# Designing a nanobody against a DUF4878 domain protein

The target is a DUF4878 domain-containing protein from a Poribacteria bacterium: MNMKSRYLLLLTLLVFACSNRNSPRAVSEDFIYNYYQRADQAAALLLSHGLAAQKLEDEIVRVSEVREPGQQFDEVPNMTYQPLGTEEDEAHVLFNYQLTIKISDTTTHTRKVVIQTEQINGRWKVVNFDEY

The starting binder is a 123-residue nanobody (VHH): QVKLEESGGGSVQAGGSLRLSCAASGHTFRWYDMGWFRQVPGKEREGVARIERASGGTWYADSVRDRFTISQDNAKNTVYLQMNSLKLEDTAIYYCTLFYRVGSILLDDDNVWGQGTQVTVSS

Predicted starting complex, target first:
Amino acid sequence: MNMKSRYLLLLTLLVFACSNRNSPRAVSEDFIYNYYQRADQAAALLLSHGLAAQKLEDEIVRVSEVREPGQQFDEVPNMTYQPLGTEEDEAHVLFNYQLTIKISDTTTHTRKVVIQTEQINGRWKVVNFDEY
Amino acid sequence: QVKLEESGGGSVQAGGSLRLSCAASGHTFRWYDMGWFRQVPGKEREGVARIERASGGTWYADSVRDRFTISQDNAKNTVYLQMNSLKLEDTAIYYCTLFYRVGSILLDDDNVWGQGTQVTVSS
């Protein structure tokens, strides 16, 4: 086994060590974390492709037109999620979640989201999301 | 707690103009919409205008479109309602309101209200 083959084996092992987050469910949960729980559109965009990526790119542009100098993240509401079910076909896995949004000690909202995932070049990505 | 302070109400003759202001203070999240509702005594409160802080996008009730303009000064957390060509039917208590937004979700079923400011239009 030559030195290039050992390097390739090490690279493939590193990819496999990271694959815990390369699943439809993991990607959908990471999307909820970054987009809804952290209000981080750029981090959510890295998880996204297709229509989801277009929605996030458009949102980033709109938000940047109203930005403040020296921006830091403002406080975001406490949000938790619960799975409601999964639908899948040959190309897609759809996840339904209930979001619970706590504005104050006495004020709570619930919303439902659907997150559609698809495998793109060996990586699971969010290709669409909607709230209902 | 978020508090909303309205100002600029008063009396004006029909065809005149008024400018309402609403300043938000206290704890606010990064994303919210602000707007105006109005209420004639004995009637239900109705939406007048709304502005999304993040985009500057606006909405107007049909009865005020082209006569009222909502705008914002985000450095002051303040919105303005410029009311032109006022009519007798514009007489109402005008309430400022704030709706929290989380991502693309608007929490329009639980909003913060100001105490209201009277607008009276006379002939």
């Amino acid at each position: 086994m030559n030195m290039k083959s050992r390097y390739l084996l090490l690279l493939t092992l590193l990819v496999f060590a990271c694959s815990n987050r390369n699943s439809p469910r993991a990607v959908s949960e990471d999307f909820i974390y970054n987009y809804y729980q952290r209000a981080d559109q750029a981090a959510a965009l890295l998880l996204s492709h297709g229509l989801a990526a277009q929605k996030l790119e458009d949102e980033i542009v709109r938000v940047s037109e109203v930005r403040e100098p020296g921006q830091q993240f403002d406080e975001v509401p406490n949000m938790t999620y619960q799975p409601l079910g999964t639908e899948e076909d040959e190309a897609h896995v759809l996840f339904n979640y209930q979001l619970t949004i706590k504005i104050s000690d006495t004020t709570t909202h619930t919303r439902k989201v659907v997150i559609q995932t698809e495998q793109i070049n060996g990586r699971w990505k969010v290709v669409n999301f909607d709230e209902y | 707690q978020v508090k909303l302070e309205e100002s600029g109400g008063g009396s004006v003759q029909a065809g005149g103009s008024l400018r309402l202001s609403c300043a938000a203070s206290g704890h606010t999240f990064r994303w919210y919409d602000m707007g105006w509702f109005r209420q004639v005594p004995g009637k239900e409160r109705e939406g007048v205008a709304r502005i999304e802080r993040a985009s500057g996008g606006t909405w107007y009730a049909d009865s005020v479109r082209d006569r009222f303009t909502i705008s914002q000064d985000n450095a002051k957390n303040t919105v303005y309602l410029q009311m032109n060509s006022l009519k007798l039917e514009d007489t109402a208590i005008y309430y400022c309101t704030l709706f929290y937004r989380v991502g693309s979700i608007l929490l329009d079923d639980d909003n913060v209200w100001g105490q209201g400011t009277q607008v009276t239009v006379s002939s």

The site combines helices, strands and a loop. The binder's CDR1 lies along the target loop around Phe73, CDR2 faces the helix carrying Arg62, and CDR3 covers strand residues such as Ile101 and Ile103. Numbering is sequential along each chain and follows no antibody scheme.

None of these binders has been made or assayed, and all structures and outcomes are computed. Each mutant is built from and compared with the current lead, the best design up to that point.

## CDR3 at the strands

The first mutant carries Y100S. Binder Tyr100 rests against target Ile103. The predicted binding outcome, relative to the starting design, is a large loss. The mutant cannot be placed on the target with confidence, so its contacts are unknown, but the aromatic ring may supply bulk that the interface needs.

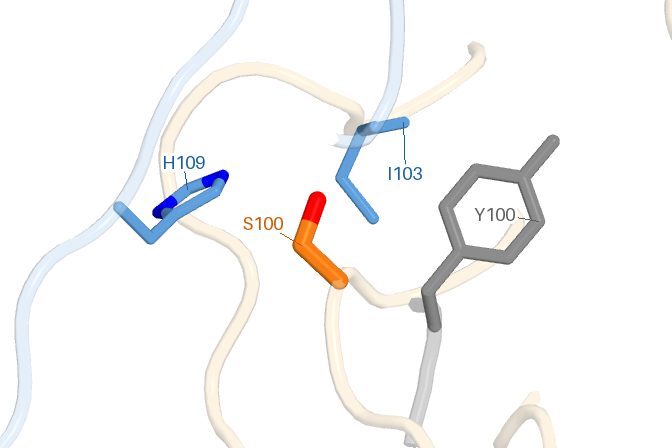
Y100S is overlaid on the earlier design's pose near target Ile103 and His109, with the old side chain gray, the new one orange and target residues blue. Throughout, dashed lines are the polar contacts of just the one model drawn; only those that persist from model to model count as bonds in the text.

## CDR2 and the helical face

S55R replaces binder Ser55, which touches target Arg62. The binder bearing it is predicted to stick better than the current lead. Arg55 hydrogen bonds to target Tyr35 and lies against Glu59, forming a salt bridge with it. Elsewhere, binder Trp31 trades target Val63 for Ala39, and CDR3 adds contacts with Ile101 and Arg111. The longer reach probably outweighs the cost of a positive charge near target Arg62. This mutant becomes the current lead.

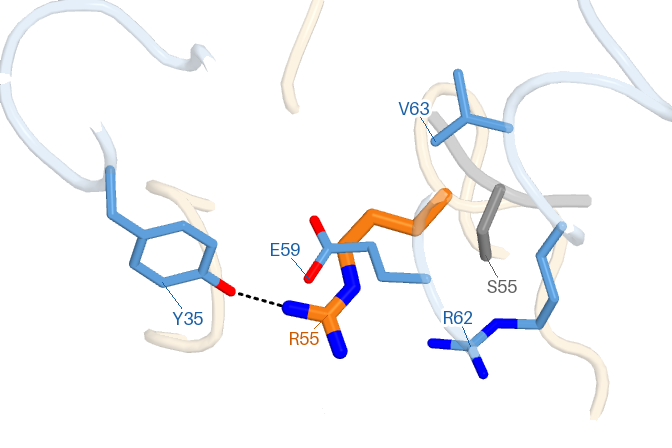
S55R is shown with target Tyr35, Glu59, Arg62 and Val63, the old binder overlaid on the new pose.

R55M exchanges that arginine, with its links to target Tyr35 and Glu59, for methionine. Predicted binding improves. Met55 lies against target Glu59 and Arg62, binder Glu52 gains a salt bridge to Arg62, and binder Trp31 regains Val63. A long, neutral side chain can cover the hydrocarbon stems of both charged residues without repelling either, which may explain the gain. Met55 is carried forward.

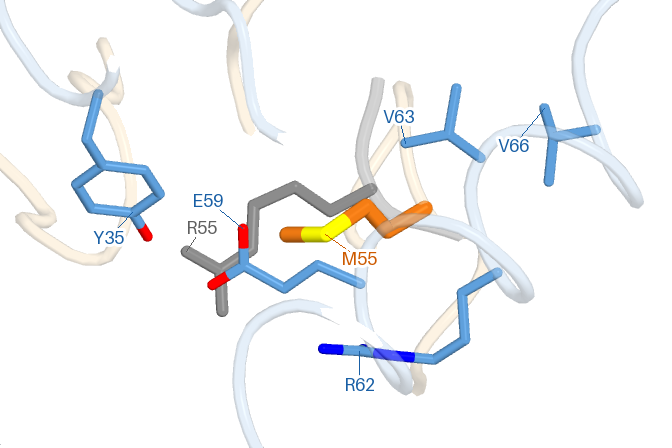
R55M is shown with target Tyr35, Glu59, Arg62, Val63 and Val66.

M55D puts a short acid where methionine spans target Glu59 and Arg62. Benchmarked against the current lead, this mutant ranks far lower for predicted binding. Asp55 forms a salt bridge with Arg62, but the Glu59 contact and the bridge from binder Glu52 disappear. Across the residues tried here, reaching Glu59 seems to matter more than pairing with Arg62.

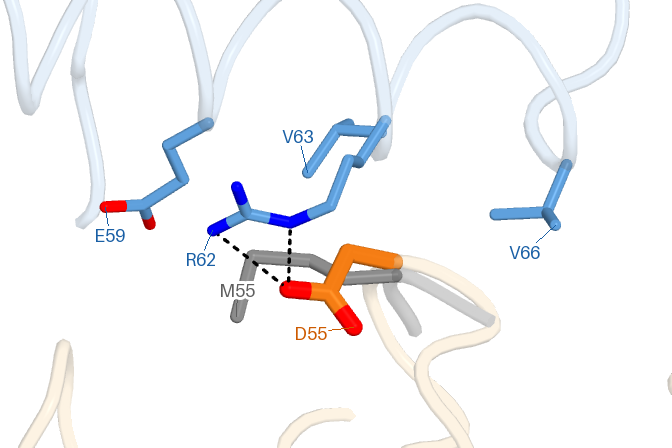
M55D is shown with target Glu59, Arg62, Val63 and Val66.

## Aromatic side chains and the Arg62 region

W31Y alters binder Trp31 in CDR1, which contacts target Ala39, Gln41 and Val63. The computed outcome against the current lead is a wash. Tyr31 keeps Ala39 and hydrogen bonds to Gln41, perhaps compensating for the loss of Val63. The lead retains tryptophan.

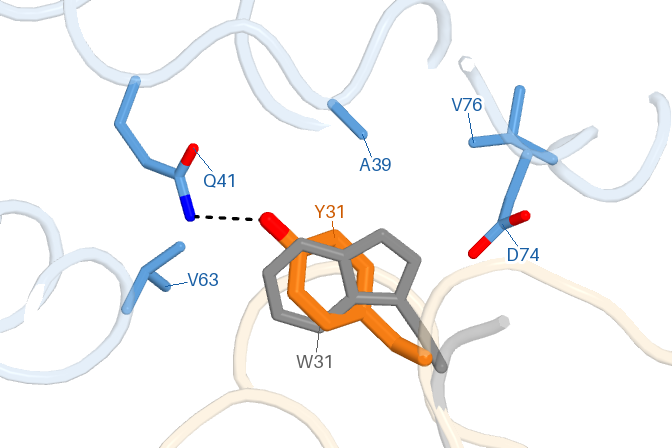
W31Y is shown with target Ala39, Gln41, Val63, Asp74 and Val76.

G57S adds a side chain to binder Gly57, which only grazes target Arg62. This binder is expected to stick less well than the current lead. Ser57 makes no closer contact, and binder Glu52 loses its bridge to Arg62, so the hydroxyl appears to bring nothing in return.

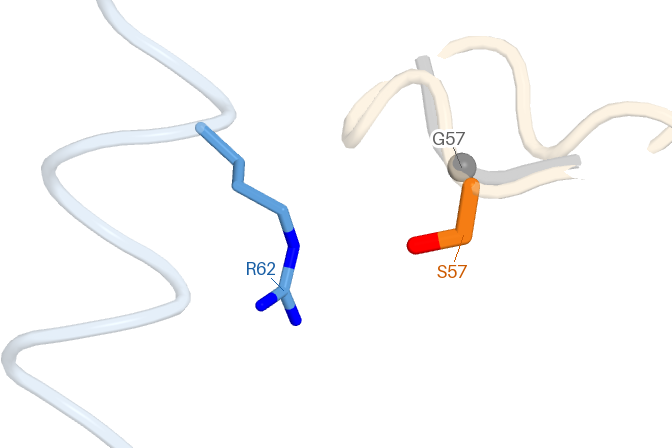
G57S is shown with target Arg62.

Y100A returns to the CDR3 tyrosine beside target Ile103. Modelled binding worsens sharply. Ala100 still touches Ile103, but binder Phe29 loses target Glu75 and Val76, and binder Trp31 loses Val63. Together with Y100S, this suggests that the large ring helps hold neighbouring CDR1 in place.

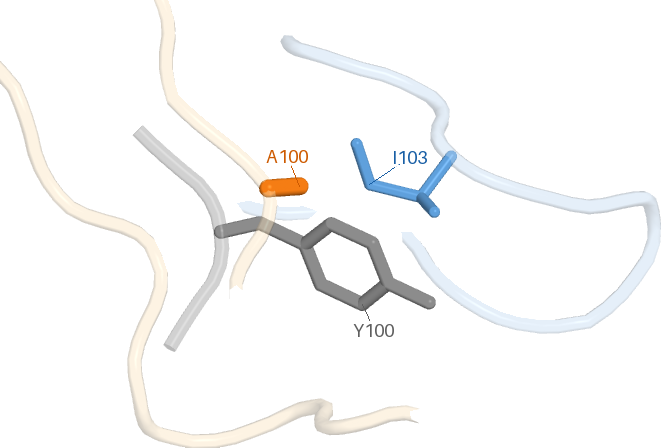
Y100A is shown with target Ile103.

G57D places an acid at the binder glycine that skims target Arg62. Measured against the current lead's prediction, the mutant ranks lower for binding. Asp57 forms a salt bridge with Arg62 while binder Glu52 loses its own, so one ion pair may simply replace another.

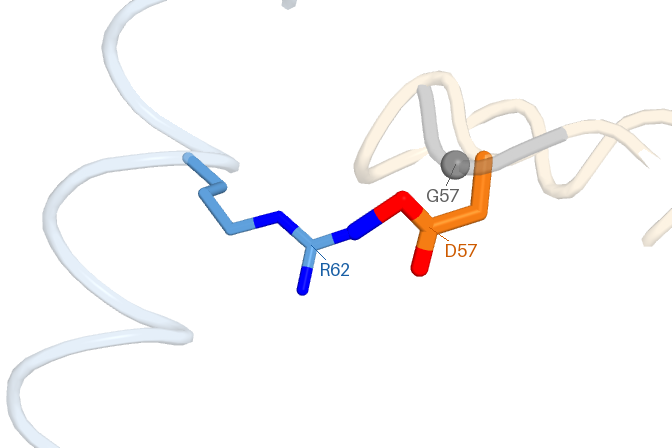
G57D is shown with target Arg62.

G57Q gives the same glycine, at the fringe of target Arg62, a neutral amide. The predicted binding outcome is a loss. Gln57 hydrogen bonds to Arg62 and the binder's Glu52 bridge survives, so the contacts do not explain the decline.

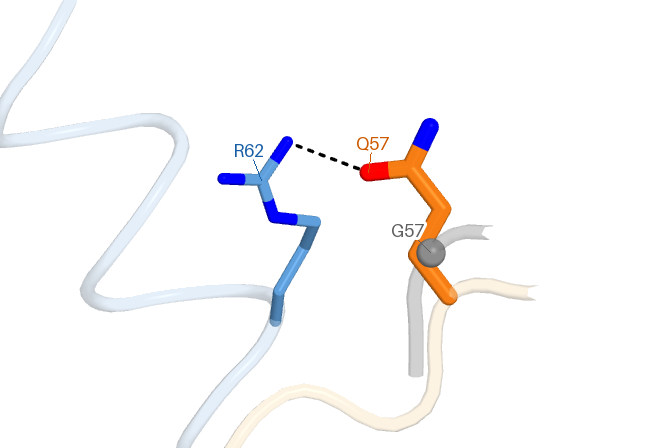
G57Q is shown with target Arg62.

G57R replaces Gly57 and its faint contact with target Arg62 with a positive side chain. This binder is predicted to stick about as well as the current lead. Arg57 lies against Arg62 despite their like charges, and the binder's Glu52 bridge is lost. Neither charge nor that bridge accounts for all the results at this position, and glycine stays.

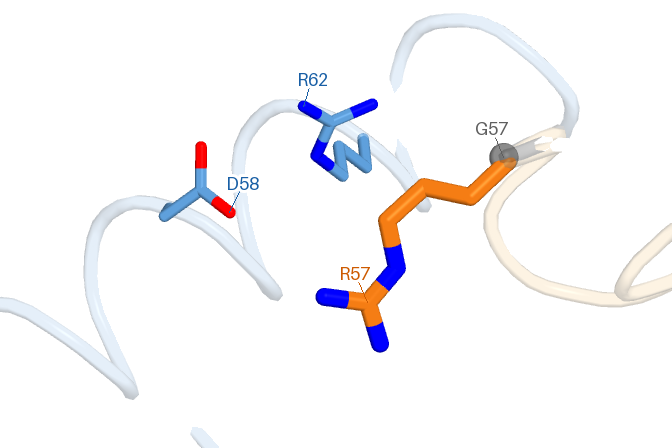
G57R is shown with target Asp58 and Arg62.

V102Y enlarges binder Val102, which nestles among target Tyr36, Pro77 and Ile101. Computed binding worsens greatly. Tyr102 keeps Pro77 and Ile101 and reaches Met79 and Ile103, but loses Tyr36. Binder Ile105 also gains target Ile101, and the Leu106 backbone bonds to target Arg111. These additions do not explain the loss, though the ring may fit poorly in a space suited to valine. The lead is unchanged.

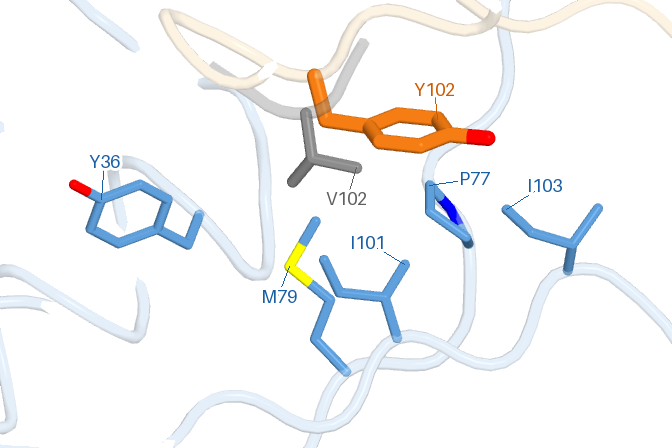
V102Y is shown with target Tyr36, Pro77, Met79, Ile101 and Ile103.

## The Phe73 loop and the CDR3 surface

The next mutant combines R30S and S104I. Binder Arg30 touches target Phe73 and forms a salt bridge with Asp74, but sits near the positive Arg67. Binder Ser104 hydrogen bonds to target Glu131 and, through its backbone, to Tyr35. Benchmarked against the current lead, the mutant ranks far higher for predicted binding.

Ser30 lies against target Phe73 and Glu75 and hydrogen bonds to the backbone of Asp74 and Glu75, including a backbone-to-backbone bond with Glu75. Binder Trp31 and Arg53 gain contact with Phe73, and Trp31 bonds to its backbone. Ile104 keeps the Tyr35 bond and covers target Tyr35, Phe129, Asp130 and Glu131. A closer fit to the loop and greater nonpolar burial are both plausible causes, and the credit cannot be divided. Both mutations are carried forward.

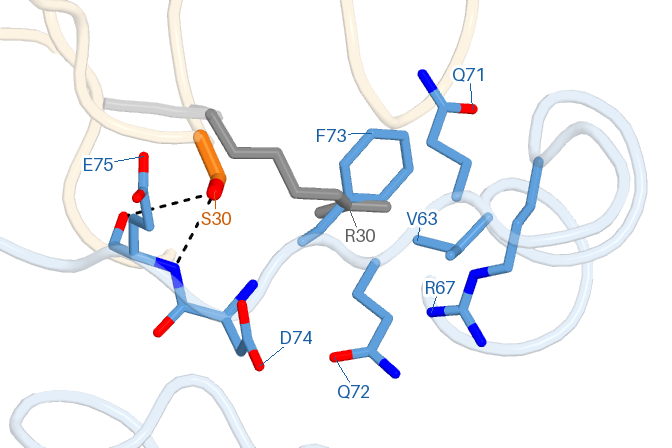
R30S is shown with target Val63, Arg67 and the stretch from Gln71 to Glu75.

F29V is paired with A54F. Binder Phe29 contacts target Glu75, Val76, Pro77 and Ile103, while binder Ala54 touches Phe73. The predicted outcome against the new lead is a large loss. Val29 only brushes Glu75, and binder Ser30 loses its hold on that residue. Phe54 keeps Phe73 and makes a backbone hydrogen bond to target Arg67. A loosened CDR1 is a likely cause, although Phe54 may contribute.

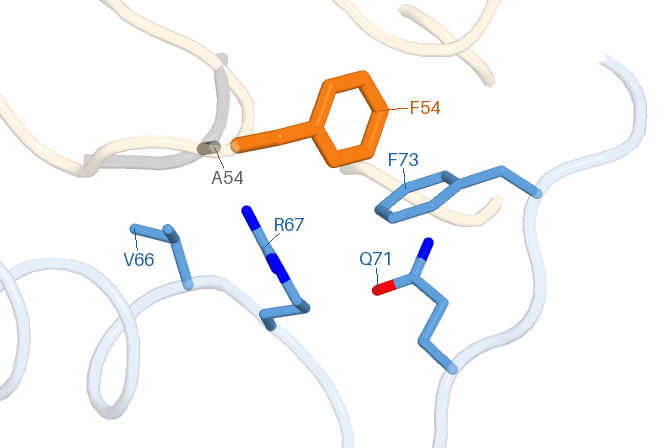
A54F is shown with target Val66, Arg67, Gln71 and Phe73.

A54R and D108E change binder Ala54, beside target Phe73, and binder Asp108, at the margin of target Arg111. The binder bearing both is expected to stick far less well than the current lead. Arg54 touches target Val63 and Phe73 and bonds to the Phe73 backbone, but approaches the positive Arg67. Binder Trp31 and Arg53 no longer rest against Phe73, while Glu108 remains peripheral. Crowding and repulsion around Arg54 are plausible, though neither mutation is tested alone.

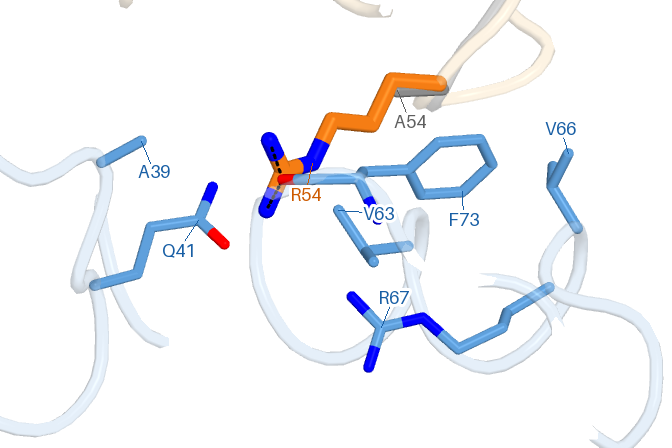
A54R is shown with target Ala39, Gln41, Val63, Val66, Arg67 and Phe73.

I104L comes with D110E. Binder Ile104 covers target Tyr35 and Phe129 through Glu131, and binder Asp110 touches and hydrogen bonds to target His109. Predicted binding worsens steeply. Leu104 retains only Phe129, losing even the backbone bond to Tyr35, and Glu110 leaves His109 for target Thr107. Binder Val102 and Ile105 lose target Met79 and Val113, respectively. Both mutations preserve chemical character, so altered shape or length probably unsettles CDR3.

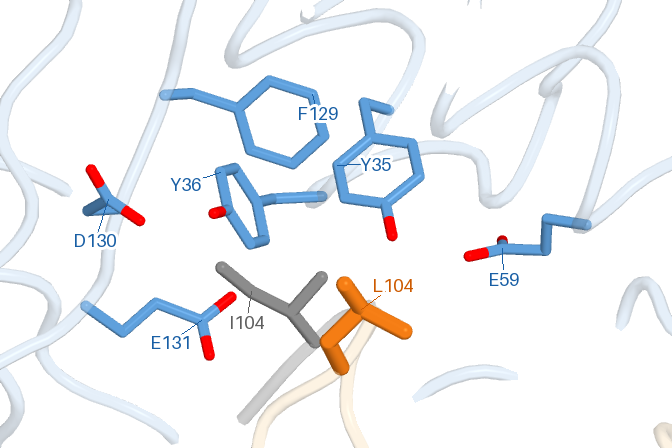
I104L is shown with target Tyr35, Tyr36, Glu59, Phe129, Asp130 and Glu131.

F29I is combined with L107D. Binder Phe29 spans target Glu75 through Pro77 and Ile103, and binder Leu107 covers target Ile101, Ile103, His109 and Arg111. Set against the current lead, the mutant ranks far lower for computed binding. No reliable bound arrangement emerges. Removing the ring or placing a charge against the target's isoleucines could each be responsible.

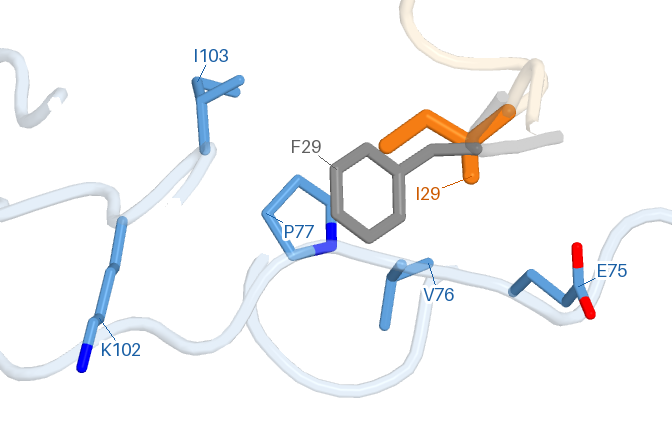
F29I is overlaid on the earlier design's pose near target Glu75, Val76, Pro77, Lys102 and Ile103.

S30R and I104R replace binder Ser30, bonded to the target's Asp74 and Glu75 backbone, and binder Ile104, seated against target Tyr35 and Phe129 through Glu131. The predicted binding outcome is a loss. Arg30 keeps only Phe73, and binder Trp31, Arg53 and Ala54 each lose a contact with that residue. Arg104 keeps the Tyr35 bond and forms a salt bridge with Glu131, but leaves Asp130 and meets the positive target Lys55. Binder Asn74 gains a bond to the target's Val66 backbone. The new bonds apparently fail to offset the weaker hold on the loop, the repulsion, or both.

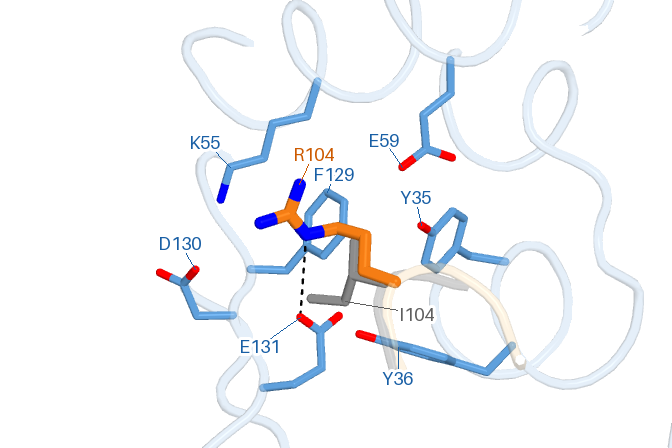
I104R is shown with target Tyr35, Tyr36, Lys55, Glu59, Phe129, Asp130 and Glu131.

## What the target wants from a binder

The best design carries R30S, S55M and S104I. Its interface is modelled with confidence, and its predicted binding is far better than that of the start.

Its sequence is: QVKLEESGGGSVQAGGSLRLSCAASGHTFSWYDMGWFRQVPGKEREGVARIERAMGGTWYADSVRDRFTISQDNAKNTVYLQMNSLKLEDTAIYYCTLFYRVGIILLDDDNVWGQGTQVTVSS

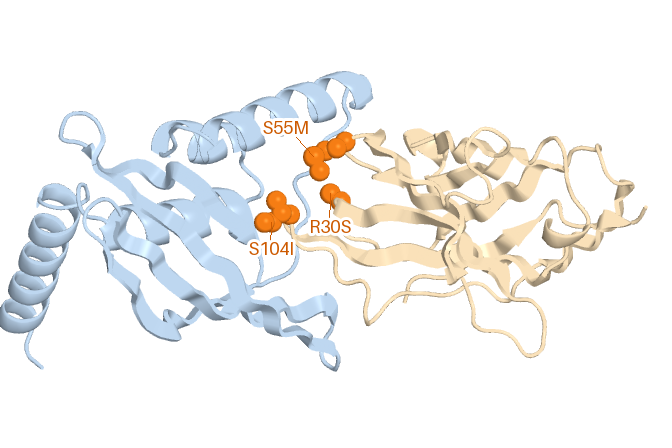
The final complex is shown with the target pale blue, the binder pale orange and side chains that differ from the start as orange spheres.

In CDR3, the predictions favor a closely fitted nonpolar surface: a large aromatic at position 100 beside target Ile103, and a compact valine at 102. They also favor keeping Ile104 against target Tyr35 and Phe129, Leu107 over the strand isoleucines, and Asp110 at target His109, although these were changed only in pairs. Binder Ile105 and the salt bridge from Asp109 to target Arg111 complete this surface but were never varied.

In CDR1, the favored arrangement has Phe29 across target Glu75 through Pro77 and a small, polar Ser30 against the loop backbone, again on evidence from paired mutations. Position 31 accepts tryptophan or tyrosine, at least before Ser30 is introduced. In CDR2, the predictions prefer a long, neutral side chain at 55 spanning target Glu59 and Arg62. Nothing tried improves on Gly57 or, in paired mutants, on the small Ala54.

The predictions argue against shrinking the aromatic anchors, placing a large ring at 102, or adding charge merely to make a salt bridge. At this site, a new polar bond is a poor guide unless the surrounding fit is preserved.